Mutating a minibinder against an actinomycete RNA polymerase sigma factor

Target sequence: MSGDGRREGLLVVRCQLGERAAFQELVQIWHAPLWRYVRGMVGSPHLADDLAQDAWVAVVRGLPRLRQPERFAPWLFTIARRTVADHLRQAYQASVTSVQEANAVVDGLSQRRADHDAGGSRPQRAATSGA

Starting binder, 68 residues: MSIEELIDEREREYRELAEAMAASMGPEDWERFLDRLERKFMRFIRWAGGSEDAEELRERFRRLIRRV

Modelled complex:
Amino acid sequence: MSGDGRREGLLVVRCQLGERAAFQELVQIWHAPLWRYVRGMVGSPHLADDLAQDAWVAVVRGLPRLRQPERFAPWLFTIARRTVADHLRQAYQASVTSVQEANAVVDGLSQRRADHDAGGSRPQRAATSGA
Amino acid sequence: MSIEELIDEREREYRELAEAMAASMGPEDWERFLDRLERKFMRFIRWAGGSEDAEELRERFRRLIRRV
């Protein structure tokens, strides 16, 4: 076990025990790398700030359950990836809903002869059973 | 754990995060950080069913995370 990994693991244990100075130190070490990772996945610094904040909140809530303190770094970046993915999923869902709402308004207000042969058929999938 | 205990725990967690982050931010970023944190806290309050006291909890939270 490397000396840096052992020292970091001890810092994480101190955080798990509630030592506020330890958590401040952990944030000082990891905030910039975390922010850069998130920034690379989103196109806005303000969004990266917000999502990095979400990730840190998840860290505060989940850190007591981390059983291997030496694995903090990979665990942190897993949280970051999940945080960004959740955001992107929500943004996609909102965009799809807005287009569907706009299409419904247009269809209801104007019924033009604009039906063309659809470029591709929609495959019908059998309904899945069970859950 | 009671709803009130969950709210108190969440308030403490967010305050501790704010304290840890305060030295890392300029004034504009700090105000934005606090606004985001307050919104997250209020969303939790509404989820937990505490909306009757929500404004008092909001004001208390704002005082706790703001510093001179």

The site is a helical surface of the sigma factor. Its hydrophobic residues are Phe23, Val27, Trp56, Val57 and Val60, with Arg20, Gln24, Gln28, His31 and Arg61 around them, and it includes a polar stretch of His46, Asp49, Asp50, Gln53 and Asp54. The binder's first helix lies over the hydrophobic residues and its second faces the polar stretch. All structures and binding effects here are computed, and none is measured. Each trial mutates the parent sequence, meaning the best binder so far, and is compared with it.

Trial 1 is p.Glu13Asp + p.Tyr14Phe + p.Ala22Pro + p.Met42Ile, and predicted affinity falls. The model cannot place the variant reliably. In the parent, Glu13 rests on target Val60 and Tyr14 on target Val57, while the other two positions make no lasting contact. The shorter aspartate may lose reach, and proline may disrupt the first helix. The parent sequence stays.

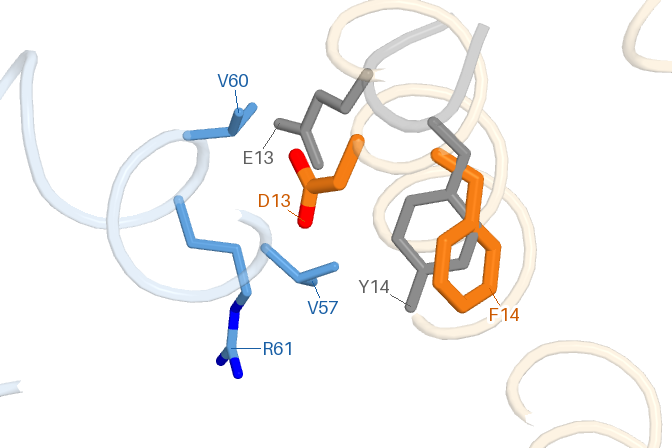
Binder p.Glu13Asp + p.Tyr14Phe beside target Val57, Val60 and Arg61, with old side chains gray, new ones orange and target residues blue. Dashes in these pictures mark polar contacts in a single prediction; the text follows the consensus of the predictions, so the two can differ.

Trial 2, p.Phe44Ile alone, raises predicted affinity sharply. Neither side chain holds a steady contact from this second-helix position. Elsewhere, binder Glu16 now meets target Phe23, binder Arg36 forms a salt bridge with target Asp49, and the backbone of binder Leu37 hydrogen-bonds to target Gln53. The effect appears indirect, perhaps because the smaller residue lets the helices settle differently. This becomes the parent sequence.

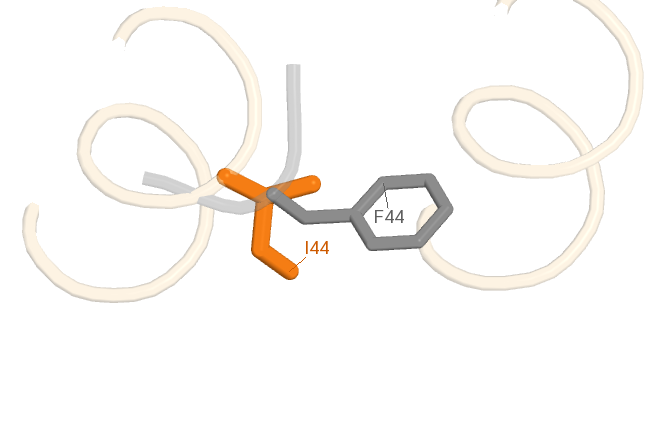
Binder p.Phe44Ile, with no target residue near enough to draw.

In trial 3, p.Glu16His + p.Met21Trp, predicted affinity falls steeply, and no dependable binding mode emerges. Binder Glu16 lies against target Phe23 in the parent, and Met21 against target Val27 and His31. A rigid indole may not fit where flexible methionine does, although the histidine could also be responsible. Neither is kept.

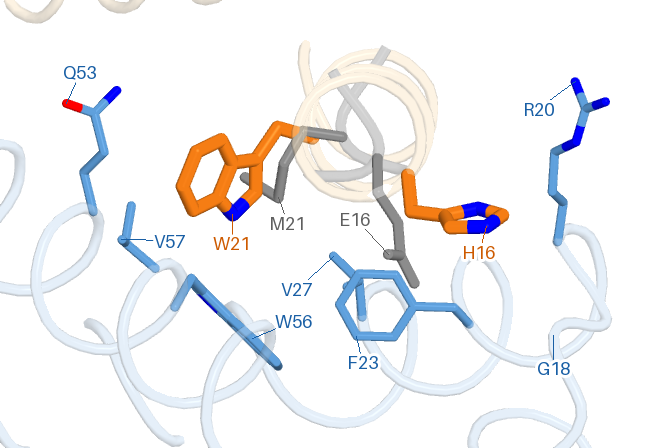
Binder p.Glu16His + p.Met21Trp overlaid on the parent pose, near target Arg20, Phe23, Val27 and Trp56.

Trial 4 combines p.Arg10His + p.Glu13Leu + p.Leu17Ile + p.Lys40His, with a large fall in predicted affinity. The complex becomes uncertain. The mutations remove the salt bridges from binder Glu13 to target Arg61 and from binder Lys40 to target Asp50 and Asp54; histidine is short and mostly neutral, a poor stand-in for lysine. They also reshape position 17, which sits on target Trp56 and Val57. The set is dropped.

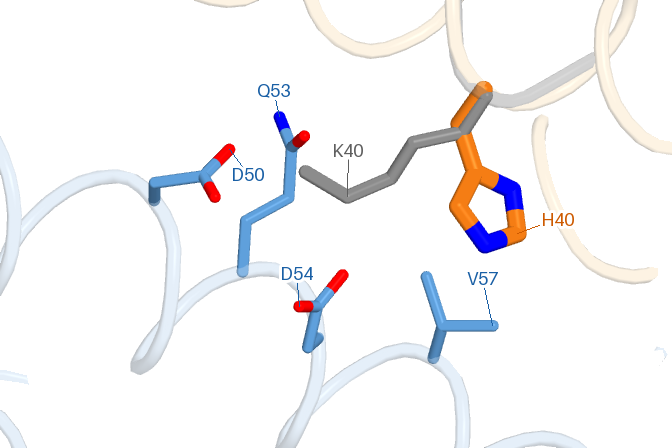
Binder p.Lys40His overlaid on the parent pose, with target Asp50, Gln53, Asp54 and Val57.

With p.Glu19Tyr + p.Ala23Leu + p.Phe33Tyr + p.Arg36Glu in trial 5, predicted affinity falls far below the parent's. The variant has no trustworthy placement. Binder Glu19 can no longer pair with target Arg20, and position 36 turns negative beside target Asp49 and Asp50. Lost attraction and new repulsion are plausible causes, and the parent is retained.

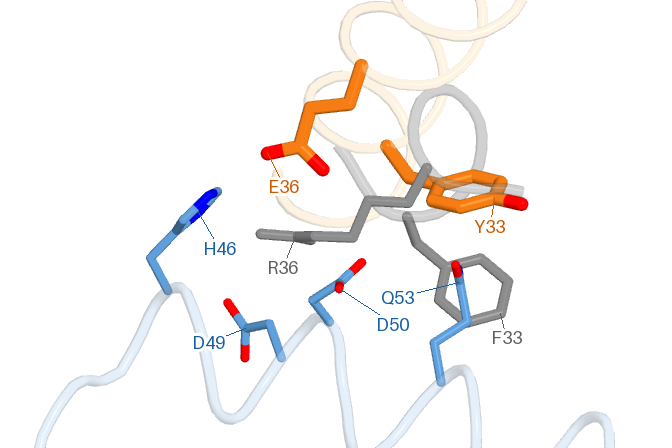
Binder p.Phe33Tyr + p.Arg36Glu overlaid on the parent pose, facing target His46, Asp49, Asp50 and Gln53.

Trial 6 makes p.Arg10Glu + p.Glu13Ser + p.Glu16Ala + p.Leu17Arg. Predicted affinity falls heavily, with the binding geometry unresolved. Glutamate at binder position 10 could complement target Arg61, but serine and alanine offer less surface to target Val60 and Phe23. Arginine at 17 also brings a charge to target Trp56 and Val57, which is probably costly. Nothing carries forward.

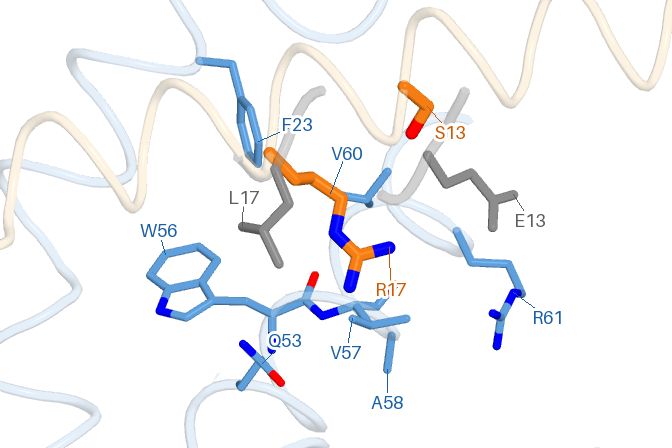
Binder p.Glu13Ser + p.Leu17Arg overlaid on the parent pose, near target Phe23, Trp56, Val57, Val60 and Arg61.

For trial 7, p.Glu16Leu + p.Ser24Ile + p.Phe33Trp + p.Lys40Asp, predicted affinity rises. Binder Leu16 covers target Arg20 as well as Phe23. Ile24 packs against target His31, where serine only grazed target Gln28, and Trp33 keeps the packing and backbone hydrogen bond to target Gln53. Binder Asp40 gives up lysine's salt bridges, but Arg36 shifts from target Asp49 to Asp54 and hydrogen-bonds to target Gln53 and the Asp50 backbone. Added hydrophobic contact may outweigh the lost lysine and Met21's lost contact with target Val27. All four enter the parent sequence.

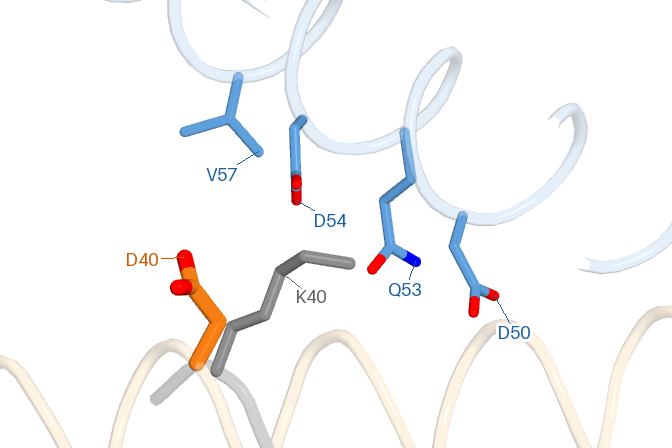
Binder p.Lys40Asp with target Asp50, Gln53, Asp54 and Val57.

Trial 8 introduces p.Leu16Met + p.Asp29Glu + p.Arg32Glu + p.Arg46Lys, and the fall in predicted affinity is large. Binder Met16 keeps target Phe23 but trades target Arg20 for Val60. Glu32 loses arginine's packing against target His46 and its salt bridge to target Asp50, leaving another negative charge near an acidic surface. Binder positions 29 and 46 make no steady contact either way. The parent stands.

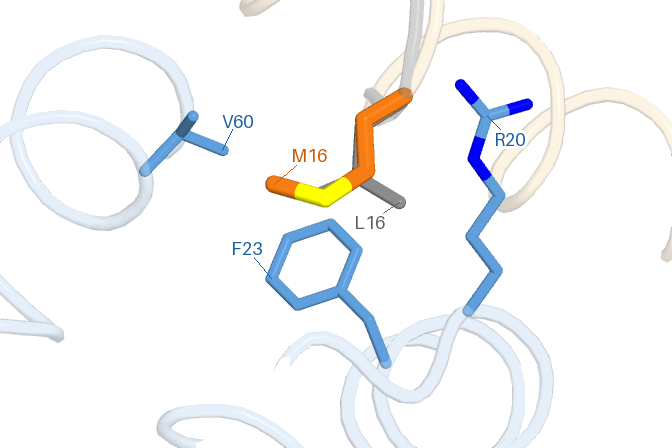
Binder p.Leu16Met with target Arg20, Phe23 and Val60.

Trial 9, p.Glu13Trp + p.Leu17Trp + p.Ala20Met + p.Arg32Leu, lowers predicted affinity greatly. No convincing complex forms in the model. The parent's Leu17 fits among target Phe23, Trp56 and Val57, and its Ala20 against target Phe23, Gln24 and Val27. Enlarging both, along with position 13, probably crowds the helix off the surface; the salt bridges of binder Glu13 and Arg32 are also removed. The variant is discarded.

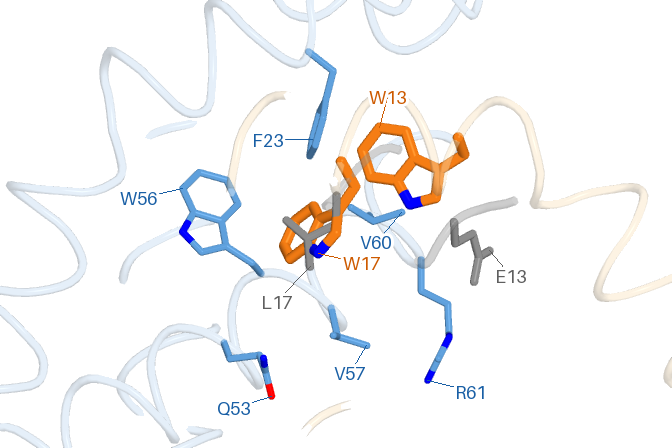
Binder p.Glu13Trp + p.Leu17Trp overlaid on the parent pose, near target Phe23, Trp56, Val57, Val60 and Arg61.

Trial 10 carries p.Glu13Gln + p.Leu17Val + p.Met21Thr + p.Leu37Phe, and predicted affinity falls markedly. The binder's position is left in doubt. Valine and threonine are shorter and less suited to helices than the residues they replace, and may not reach target Trp56 and His31. Glutamine forfeits the charge pairing with target Arg61, while phenylalanine adds bulk beside target Gln53. The parent is unchanged.

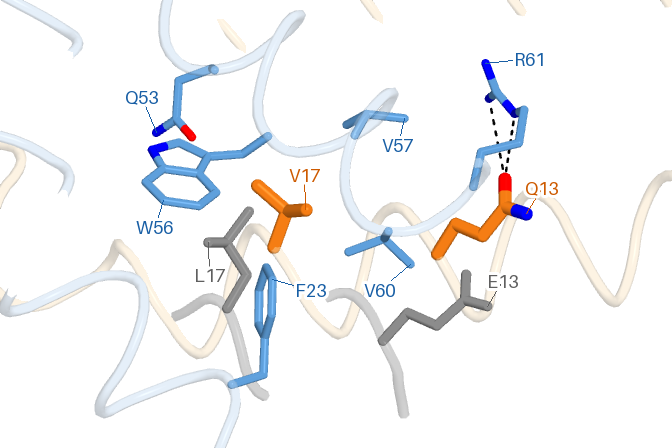
Binder p.Glu13Gln + p.Leu17Val with target Phe23, Trp56, Val57, Val60 and Arg61.

In trial 11, p.Tyr14Phe + p.Ala23Glu + p.Ala48Leu + p.Val68Ile, predicted affinity falls a long way, without a reliable docking. Of these binder residues, only Tyr14, on target Val57, has substantial contact in the parent, and it loses just a hydroxyl. The contacts do not explain the result, though p.Tyr14Phe also appears in trial 1. The mutations are set aside.

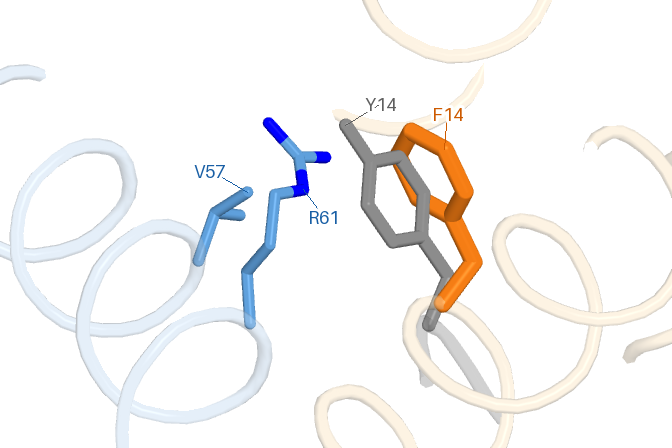
Binder p.Tyr14Phe overlaid on the parent pose, with target Val57 and Arg61.

Trial 12 pairs p.Arg10Leu + p.Ala23Lys, and predicted affinity rises. Binder Leu10 keeps the packing against target Arg61 without setting one positive charge beside another. Lys23 reaches target Gln24, whereas alanine only brushed target Gln28. Relief of repulsion is a likely contributor, but the two effects are not separated. Both join the parent sequence.

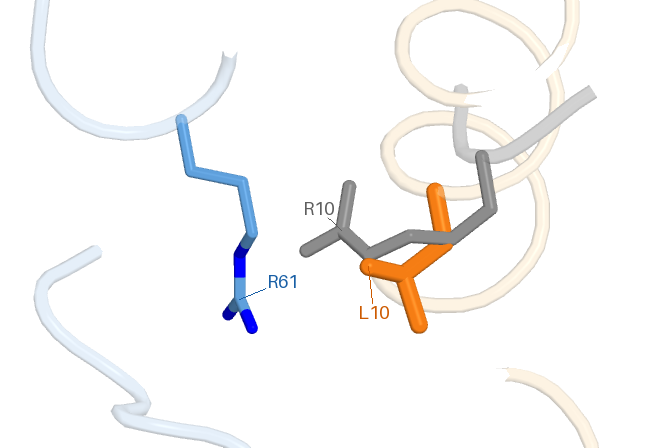
Binder p.Arg10Leu beside target Arg61.

After p.Tyr14Val + p.Leu17Val + p.Ile24Leu + p.Arg32His in trial 13, predicted affinity falls sharply. The model finds no settled arrangement. Two short, branched valines may leave gaps over target Phe23, Trp56 and Val57. The parent's contacts from Ile24 to target His31 and from Arg32 to target His46, the latter including a hydrogen bond, are also at stake. The parent remains.

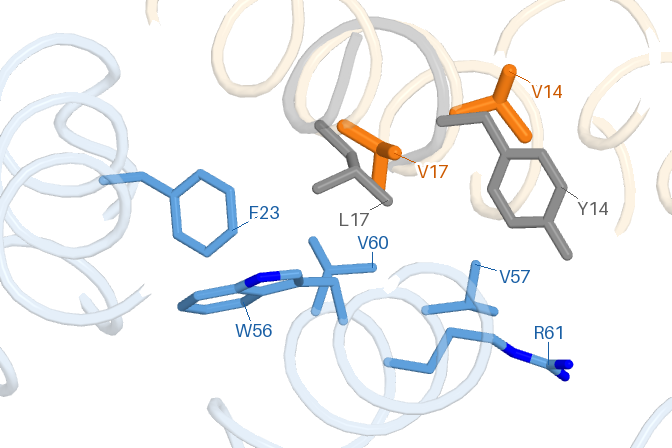
Binder p.Tyr14Val + p.Leu17Val overlaid on the parent pose, near target Phe23, Trp56, Val57 and Val60.

Trial 14 applies p.Tyr14Leu + p.Arg36Gly + p.Asp40Lys + p.Ala48Leu, giving a rise in predicted affinity. Glycine surrenders Arg36's polar network, but the restored Lys40 takes over the salt bridges to target Asp50 and Asp54 and the hydrogen bond to target Gln53. Binder Leu14 still covers target Val57, and Leu48 makes no steady contact. Elsewhere, binder Arg43 pairs with target Asp54, Ile44 reaches target Arg61, and the Leu37 backbone bonds to target Gln53, while Arg32 slips from target His46. Taken with trial 7, this suggests that the aspartates can be served from either position 36 or 40. This is the new parent sequence.

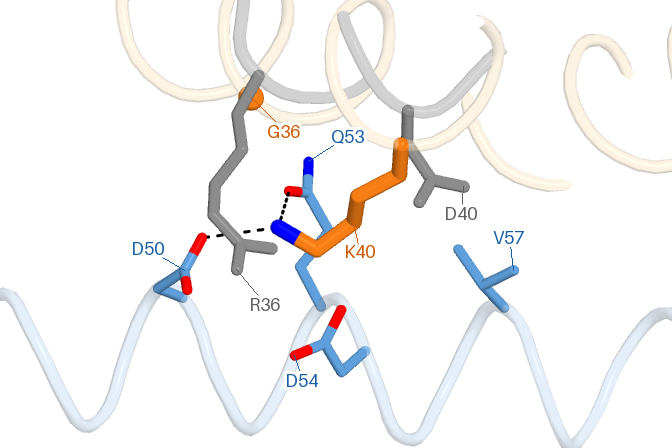
Binder p.Arg36Gly + p.Asp40Lys with target Asp50, Gln53, Asp54 and Val57.

Trial 15 is p.Glu13Phe + p.Lys23Asp + p.Arg32Thr + p.Ile44Asp. Predicted affinity falls steeply. Binder Phe13 still meets target Val60 and Arg61, and positions 23 and 32 lose only faint contacts. Binder Asp44 and Arg39 gain salt bridges to target Arg61 and Asp50, respectively, and Ile24 reaches target Val27. These contacts do not account for the fall, though the loss of isoleucine's nonpolar packing may matter. None is adopted.

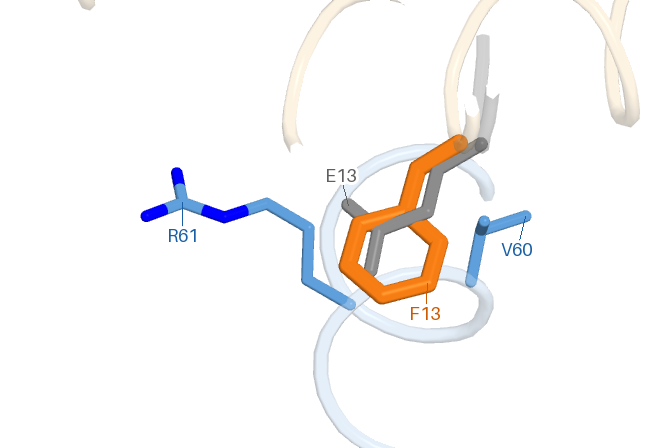
Binder p.Glu13Phe with target Val60 and Arg61.

Trial 16, p.Ala20Asn + p.Ile44Phe, produces a large fall in predicted affinity and no credible pose. Asparagine puts a bigger, polar group where alanine fits against target Phe23, Gln24 and Val27. Phenylalanine reverses the gain of trial 2, at a position now touching target Arg61. Either could be responsible, and the parent is kept.

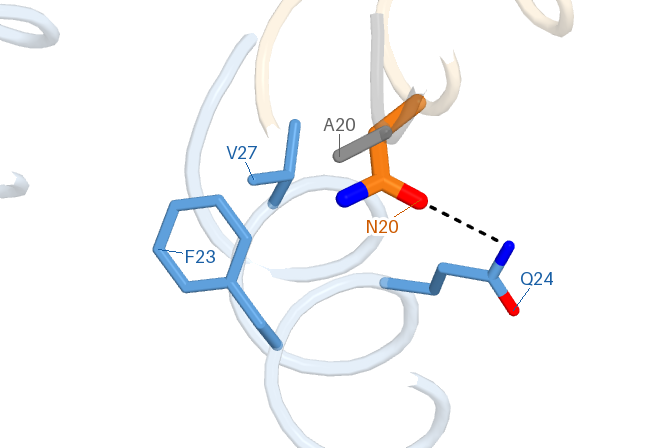
Binder p.Ala20Asn overlaid on the parent pose, with target Phe23, Gln24 and Val27.

The best design is that of trial 14, with a confidently modelled interface and predicted affinity far above the start.

Final sequence: MSIEELIDELERELRLLAEAMAKIMGPEDWERWLDGLERKFMRIIRWLGGSEDAEELRERFRRLIRRV

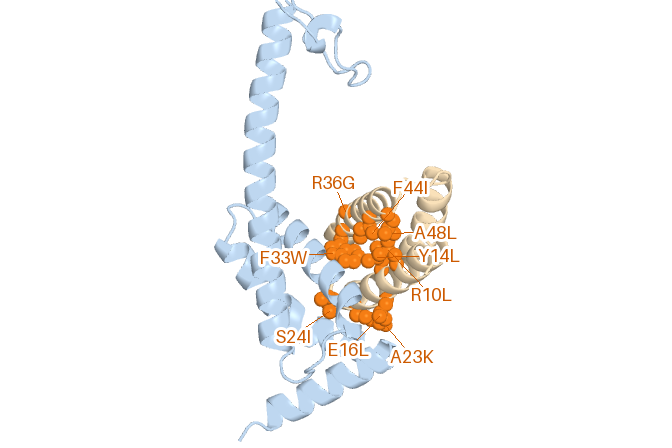
The whole final complex, with the target pale blue, the binder pale orange and side chains that differ from the start as orange spheres.

Against this target, the predictions favor moderately sized nonpolar side chains along the binder's first helix: Leu14, Leu16 and Leu17 over target Phe23, Trp56 and Val57, a small Ala20 against target Phe23 and Val27, and Met21 and Ile24 toward target His31. Around target Arg61 they favor binder Leu10, Glu13 and Ile44, with binder Glu19 opposite target Arg20. On the second helix, Trp33 and Leu37 hold target Gln53, while positive Lys40 and Arg43 meet the target's Asp50 and Asp54 patch.

The predictions argue against phenylalanine or aspartate at binder position 44, glutamate at 32 or 36, and replacing Glu13, Leu17, Ala20 or Met21. Only the preference for isoleucine over phenylalanine at 44 is tested alone; the rest is inferred from combined mutations.